Mutating a Minibinder Against a Bacterial Cysteine Dioxygenase

The target is a cysteine dioxygenase from Pseudomonadota, a member of the family of iron enzymes that oxidize cysteine. The sequence used here may represent one domain of the protein.

Target sequence: MNPRLNAFINAVDGALGAAGASEAQVLAAVSSAMQRLVQNDDWLDAACTVPHPEHYQQYLLHLDPARRFSVVSFVWGPGQRTPIHDHTVWGVIGMLRGAEIGARYRLDDAGRAVPDGPAHVLETGQVEQVSPSIGDVHRVQNASADQVAISIHCYGADIGQVRRHVYYEDGAPPKIFVSGYSAPVH

The binder is a miniprotein of 65 residues.

Starting binder sequence: VKYHDPEKYNSDFKPGGDYEFEGDSVIAALELPDGSPKAAKLESVEAFNEFRQKNPDLFKPYPIF

The site centers on a stretch near the target's C-terminus, where a strand carrying Lys175, Ile176 and Phe177 leads into a loop from Val178 to Ala183. Nearby lie the helical residues Gly160 and Gln161, followed by Arg163, and a patch that includes His55, Tyr56, Pro83 and Val166. The binder meets this surface with its second strand, its first helix and its C-terminal tail.

All structures and outcomes below are computed, with each variant judged by its modelled interface and none by experiment. Every variant adds one mutation to the current lead, which at first is the starting design.

The first variant is Val45Tyr. In the binder's helix, Val45 rests against the target's Gln161 and Val178. The mutation is predicted to destabilize the complex severely. The variant cannot be placed on the target with any certainty, so its contacts are unknown. A likely explanation is that a space suited to a small branched side chain cannot hold a phenol ring.

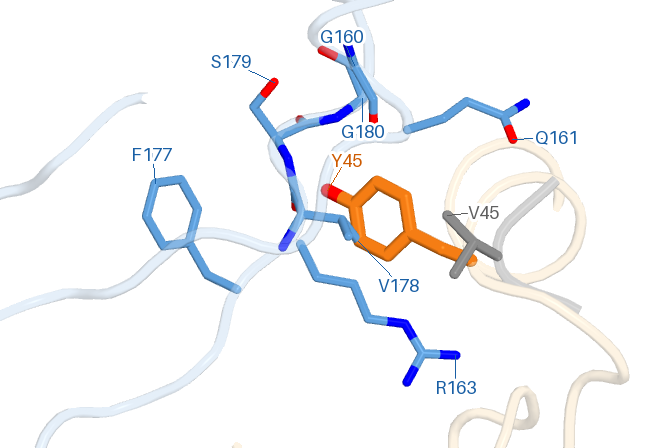
Val45Tyr, with the variant laid onto the earlier design's pose, shows the old side chain in gray, the new one in orange and target residues, including Gln161 and Val178, in blue. These views use one predicted model apiece and draw its polar contacts as dashes; a bond that most other predictions lack is treated as absent in the text.

Phe65Val alters the binder's last residue, whose ring lies among Tyr56, Thr82, Pro83, His85, Phe177 and Ser179 of the target. Predicted stability is essentially unchanged, and the starting design remains the lead. Valine keeps only the contact with Phe177. Elsewhere, binder Asp18 gains a salt bridge to target Lys175, and binder Glu46 a backbone hydrogen bond to target Gln161. These gains may offset the loss, or much of the ring's contact may be dispensable.

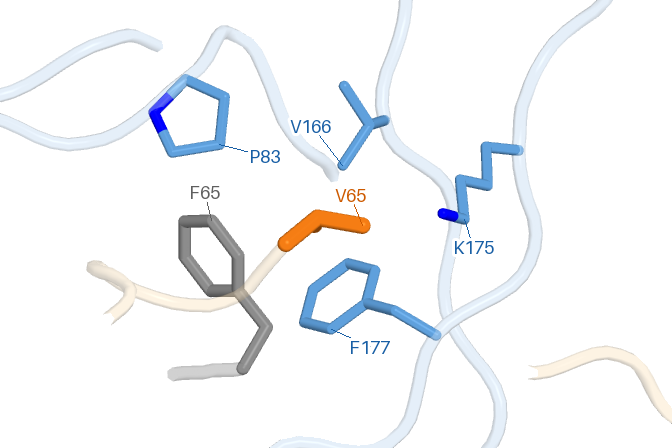
Phe65Val, with the old binder laid onto the new pose, is shown with target Pro83, Val166, Lys175 and Phe177.

Next door in the tail, Ile64Asn replaces a residue that only grazes the target's Tyr56, Gln58 and Ser179. The complex is predicted to be about as stable as before, and the mutation is not kept. Asparagine brushes target Pro83, the Asp18 salt bridge appears again, and binder Phe65 loses touch with target Tyr56. A side chain so lightly engaged probably has little to lose by becoming polar.

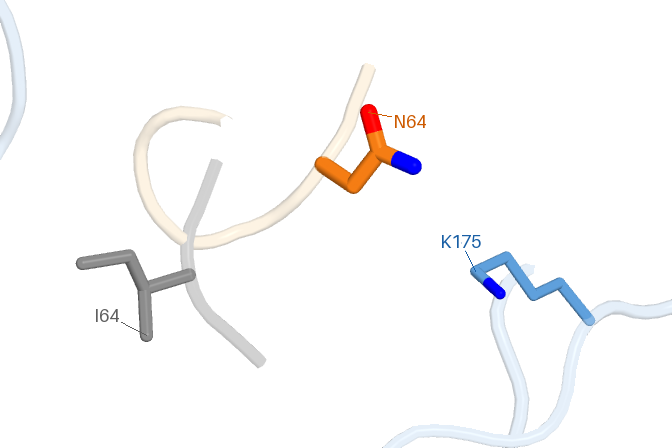
Ile64Asn, with the old binder laid onto the new pose, is shown with target Lys175.

Arg52Glu reverses a charge in the binder's helix, where Arg52 hydrogen-bonds to the backbone of target Val178 and Ser179. A large destabilization is predicted, and no reliable bound arrangement emerges. Arginine has a long reach and can donate hydrogen bonds to backbone carbonyls. Glutamate is shorter and normally only accepts them, so it presumably cannot hold this loop.

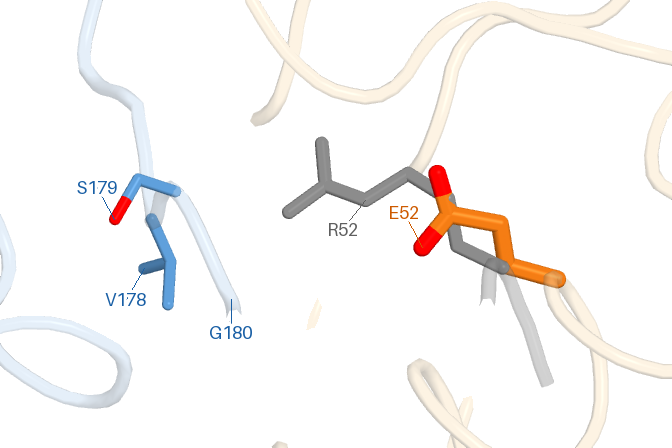
Arg52Glu is shown with target Val178, Ser179 and Gly180.

Ile64His returns to the tail residue that skims the target's Tyr56, Gln58 and Ser179. It is predicted neither to stabilize nor to destabilize the complex appreciably, so the lead stands. Histidine hydrogen-bonds to Tyr56 and Gln58 and lies against Tyr56 and Pro83, while binder Pro61 settles against target His55. However, binder Phe65 gives up its contacts with Tyr56 and Phe177. The tail seems to exchange one set of interactions for another without net gain.

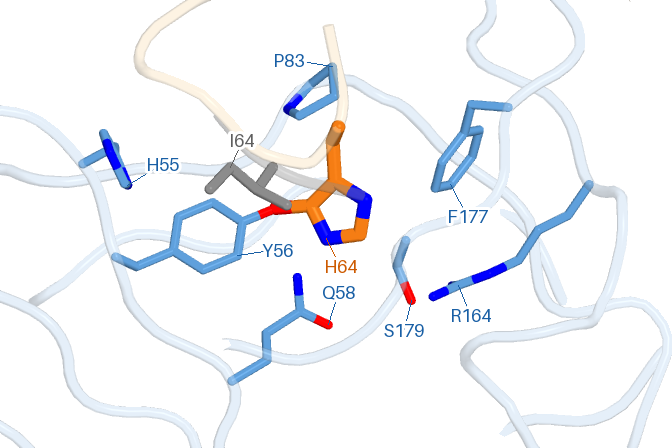
Ile64His is shown with target residues including Tyr56, Gln58, Pro83 and Phe177.

In Phe48Leu, the residue replaced is a helix aromatic that leans on the target's Val178. This mutation is predicted to destabilize the complex greatly, leaving no dependable model of the bound state. Leucine is hydrophobic too, but smaller and not flat. The ring may be needed to fill the space beside Val178, to support the binder's own fold, or both.

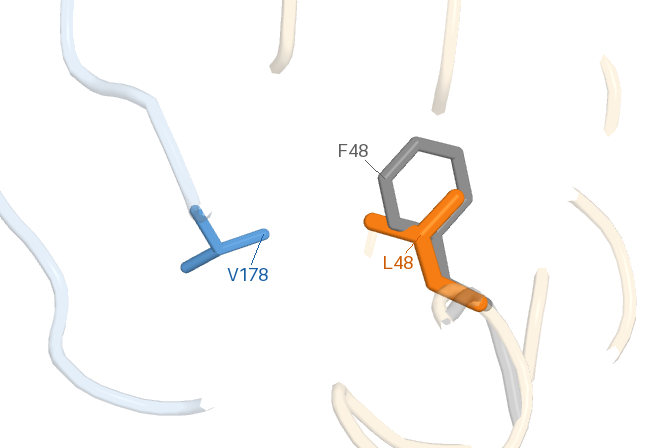
Phe48Leu is shown with target Val178.

Pro61Gln changes a binder loop residue that makes only glancing contact with the target's Glu54 and His55. The mutation is predicted to stabilize the complex, and this variant becomes the current lead. Glutamine itself makes no lasting contact with the target, but binder Ile64 now rests on target Ser179, and Asp18 forms its salt bridge with Lys175. That bridge also appeared in neutral variants, so it is unlikely to be the whole explanation. Removing proline's backbone constraint may let the tail settle more favorably.

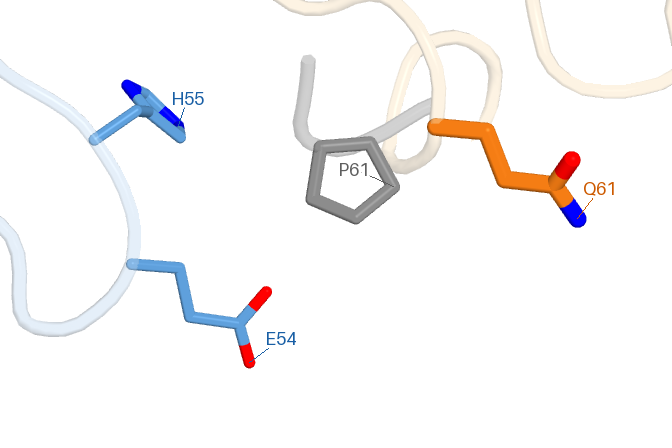
Pro61Gln is shown with target Glu54 and His55.

With Gln61 in place, Arg52Tyr substitutes an aromatic residue for the arginine that bonds to the backbone of target Val178 and Ser179. The predicted complex is far less stable than the lead's, and its geometry is too uncertain to describe. Tyrosine is large and can donate a hydrogen bond, but a hydroxyl on a rigid ring is a poor copy of a guanidinium group on a flexible chain. Together with the glutamate result, this suggests that the loop needs arginine's combination of reach and donor groups, and perhaps its charge.

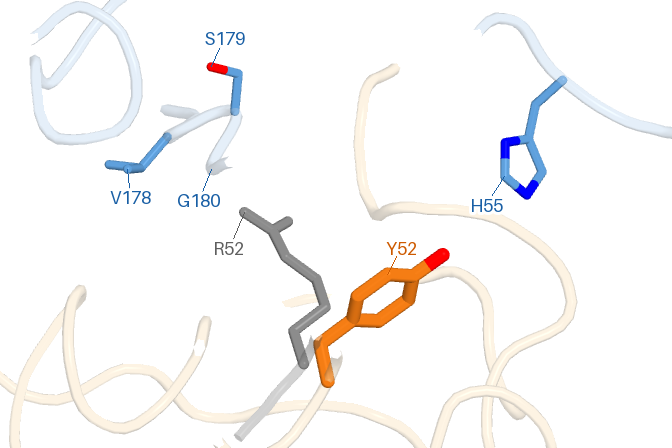
Arg52Tyr is shown with target His55, Val178, Ser179 and Gly180.

Asn49Ser shortens a binder helix residue that hydrogen-bonds to the backbone of target Gly160 and sits against Gly180. The change is predicted to destabilize the complex and is discarded. Serine bonds to target Gln161 instead, while binder Phe21 loses contact with target Phe177 and binder Phe48 with target Val178. Asparagine apparently spans the gap between the two glycines, which may keep the neighboring aromatic rings seated.

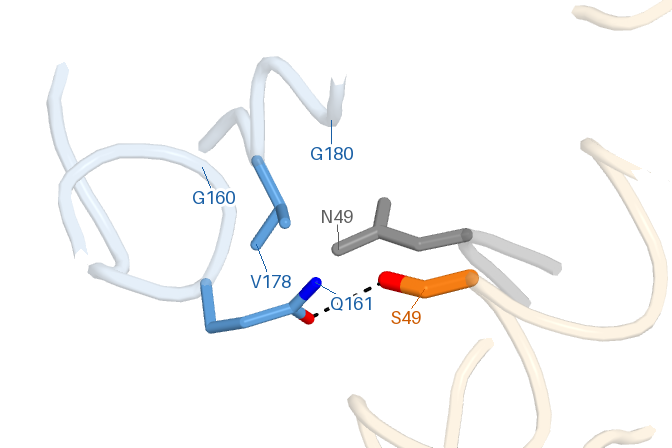
Asn49Ser is shown with target Gly160, Gln161, Val178 and Gly180.

Tyr19Leu lies in the binder's second strand. Tyr19 makes a backbone hydrogen bond to target Lys175, lies against Phe177 and hydrogen-bonds to the backbone of Val178. Here the prediction is a steep loss of stability. Leucine still touches Phe177, but the hydrogen bonds disappear. Binder Phe21 parts from Phe177 and Val178, and binder Phe48 from Val178, and a new bond from binder Tyr62 to the Val178 backbone does not compensate. Tyrosine probably serves both as a hydrophobic surface and as a polar anchor for the surrounding cluster.

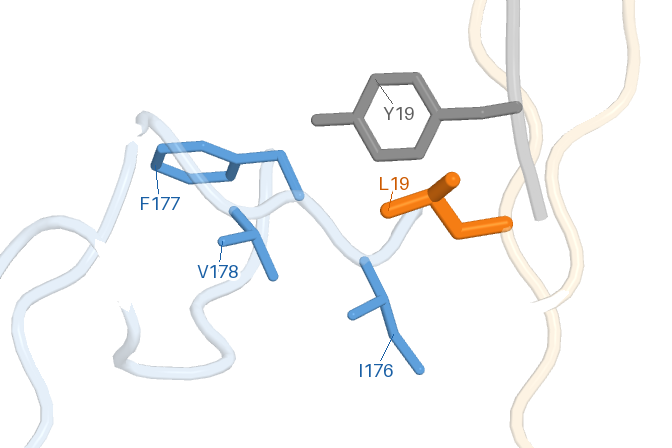
Tyr19Leu is shown with target Ile176, Phe177 and Val178.

Phe65Met revisits the terminal residue, which in the current lead contacts the target's Tyr56, Pro83, Val166 and Phe177. Predicted stability hardly moves, and phenylalanine stays. Methionine retains Pro83, Val166 and Phe177 and adds a backbone hydrogen bond to target Gln58, although binder Ile64 leaves Ser179. As with valine, a nonpolar side chain seems adequate here without being aromatic.

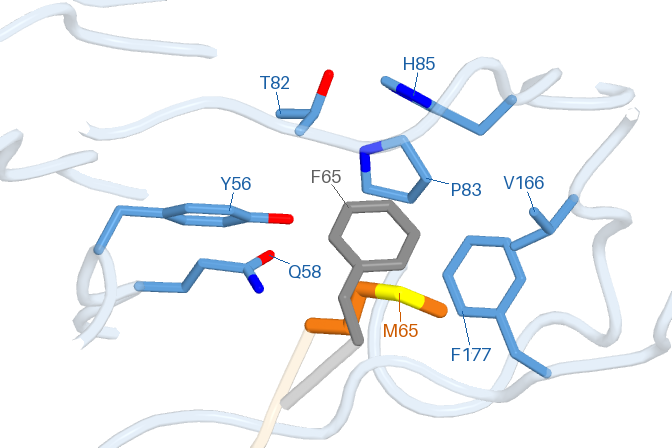
Phe65Met is shown with target residues including Gln58, Pro83, Val166 and Phe177.

Phe21Leu replaces a binder strand residue whose ring meets Arg163, Ile176, Phe177 and Val178 of the target. The complex is predicted to be strongly destabilized. Leucine reaches Arg163 and Ile176 but no longer Phe177 or Val178. The tail also loosens, with Ile64 losing target Ser179 and Phe65 losing target Val166. The broad ring appears to tie together a surface that leucine can only partly cover.

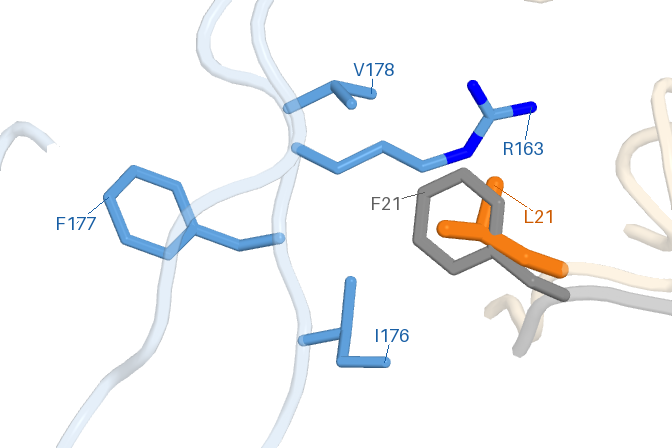
Phe21Leu is shown with target Arg163, Ile176, Phe177 and Val178.

Phe65Asn puts an amide in place of the terminal ring that contacts target Tyr56, Pro83, Val166 and Phe177. This is predicted to destabilize the complex, and the lead is retained. Asparagine hydrogen-bonds to target His85 but makes none of the former nonpolar contacts. The tail rearranges, bringing binder Pro63 onto Tyr56 and moving Ile64 from Ser179 to Phe177. Since valine and methionine were tolerated, hydrophobic character probably matters more at position 65 than exact size.

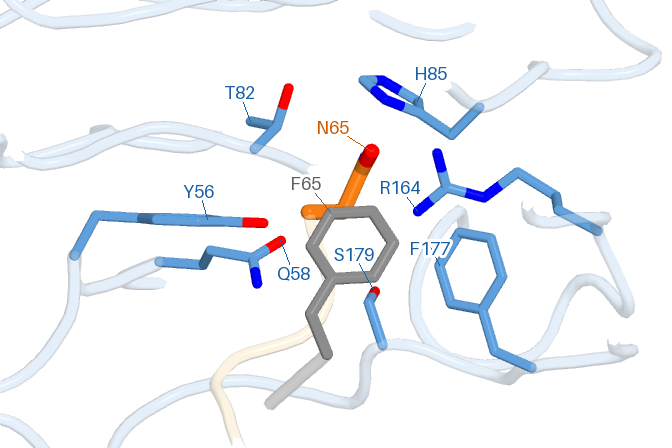
Phe65Asn, with the old binder laid onto the new pose, is shown with target residues including Tyr56, His85 and Phe177.

Ile64Ser trims the binder residue that now rests on target Ser179. The predicted effect is negligible, and the mutation is not carried forward. Serine keeps the same contact. With asparagine and histidine also neutral, position 64 appears to place few demands on its side chain.

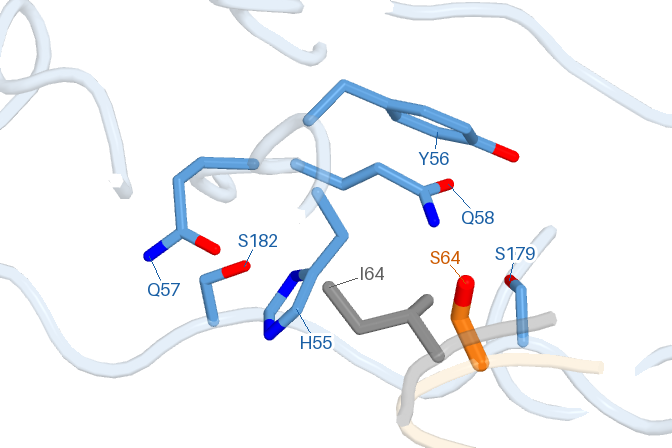
Ile64Ser is shown with target residues including Tyr56, Gln58 and Ser179.

Glu46Gln removes a charge from the binder's helix, where Glu46 in the current lead makes a backbone hydrogen bond to target Gln161. The variant is predicted to be on a par with the lead and is set aside. Glutamine retains only faint contact with Gln161, which suggests that neither the charge nor the hydrogen bond contributes much.

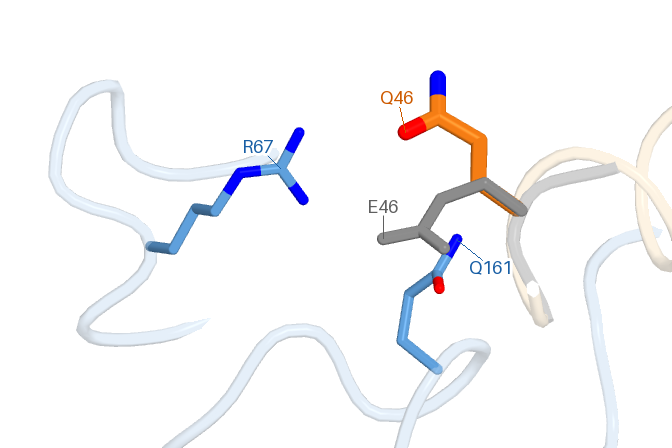
Glu46Gln is shown with target Arg67 and Gln161.

Glu46Thr places a short, branched side chain at the same position, again replacing the glutamate whose backbone bonds to target Gln161. No meaningful change in stability is predicted, so glutamate remains. Threonine forms a hydrogen bond to Gln161, apparently with no advantage over the original one.

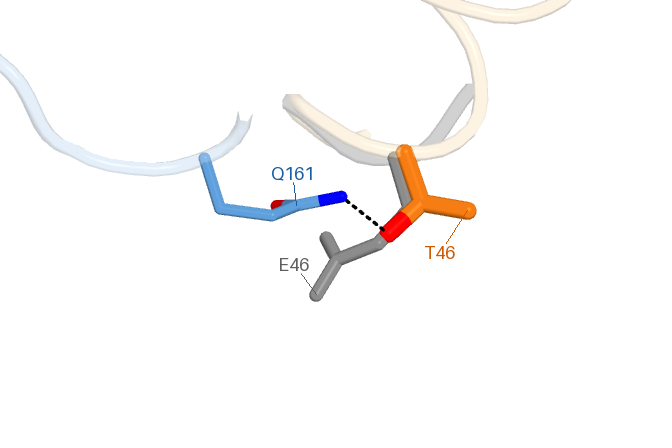
Glu46Thr is shown with target Gln161.

Glu46Ala cuts that glutamate, with its backbone link to target Gln161, down to a methyl side chain. The mutation is predicted to stabilize the complex, and the variant takes over as the current lead, carrying Gln61 with it. Alanine scarcely meets Gln161, so the contacts do not explain the gain. Nor does loss of charge alone, since glutamine and threonine were neutral. One possibility is that alanine's strong helix preference steadies the segment bearing Val45, Phe48 and Asn49.

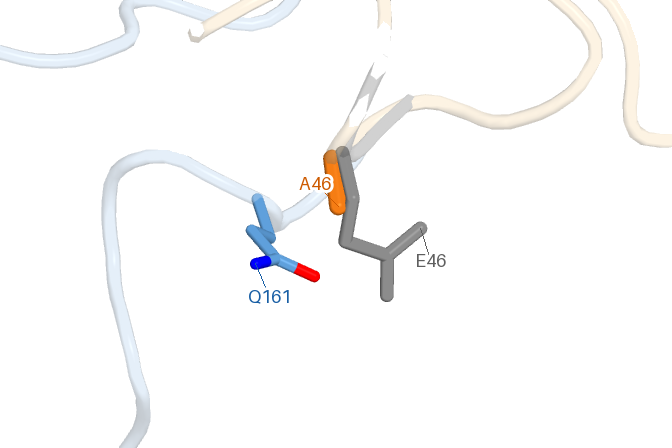
Glu46Ala is shown with target Gln161.

Phe48Leu is now tested on the lead carrying Ala46 and Gln61, where the binder's ring still rests on target Val178. Once more a severe destabilization is predicted, and no trustworthy bound structure is obtained. The same result in both backgrounds suggests that the need for this ring is not relieved by gains elsewhere.

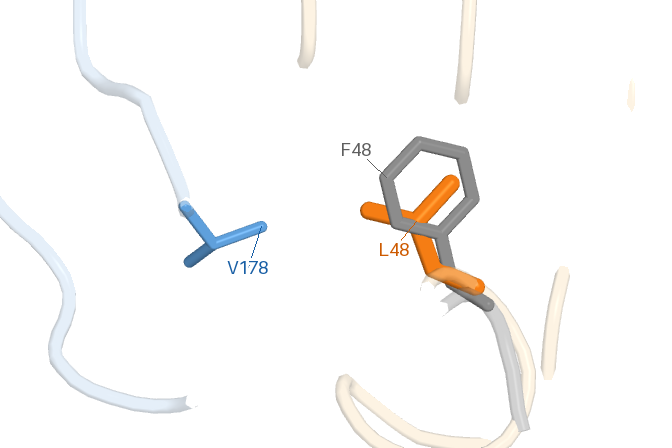
Phe48Leu is shown with target Val178 in the background carrying Ala46 and Gln61.

The best design overall is Glu46Ala/Pro61Gln. It is predicted to form a more stable complex than the starting design, and its interface is modelled with confidence.

Final binder sequence: VKYHDPEKYNSDFKPGGDYEFEGDSVIAALELPDGSPKAAKLESVAAFNEFRQKNPDLFKQYPIF

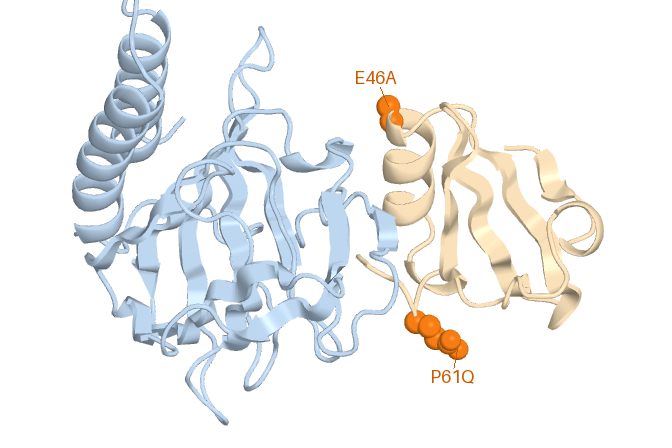
The whole final complex is shown with the target in pale blue, the binder in pale orange and the side chains of Ala46 and Gln61 as orange spheres.

For this target, the predictions favor a binder that surrounds Phe177 and Val178 with closely fitted side chains and hydrogen-bonds to the nearby backbone. On the binder, that means Tyr19, Phe21 and Phe48 as aromatic residues, a compact valine at 45, asparagine at 49 to reach target Gly160, and arginine at 52 to hold the backbone of target Val178 and Ser179. Binder Asp18, Gly23 and Gln53 add polar contacts in the final model, though their importance is untested.

The margins allow more freedom. The predictions favor a nonpolar residue at 65, accept varied side chains at 64, and prefer alanine at 46 and glutamine over proline at 61, although neither replacement makes substantial contact with the target. They disfavor leucine in place of the central aromatics, a bulky ring at 45, serine at 49, glutamate or tyrosine at 52, and asparagine at 65. A new hydrogen bond is not expected to help when it comes at the cost of established nonpolar contacts.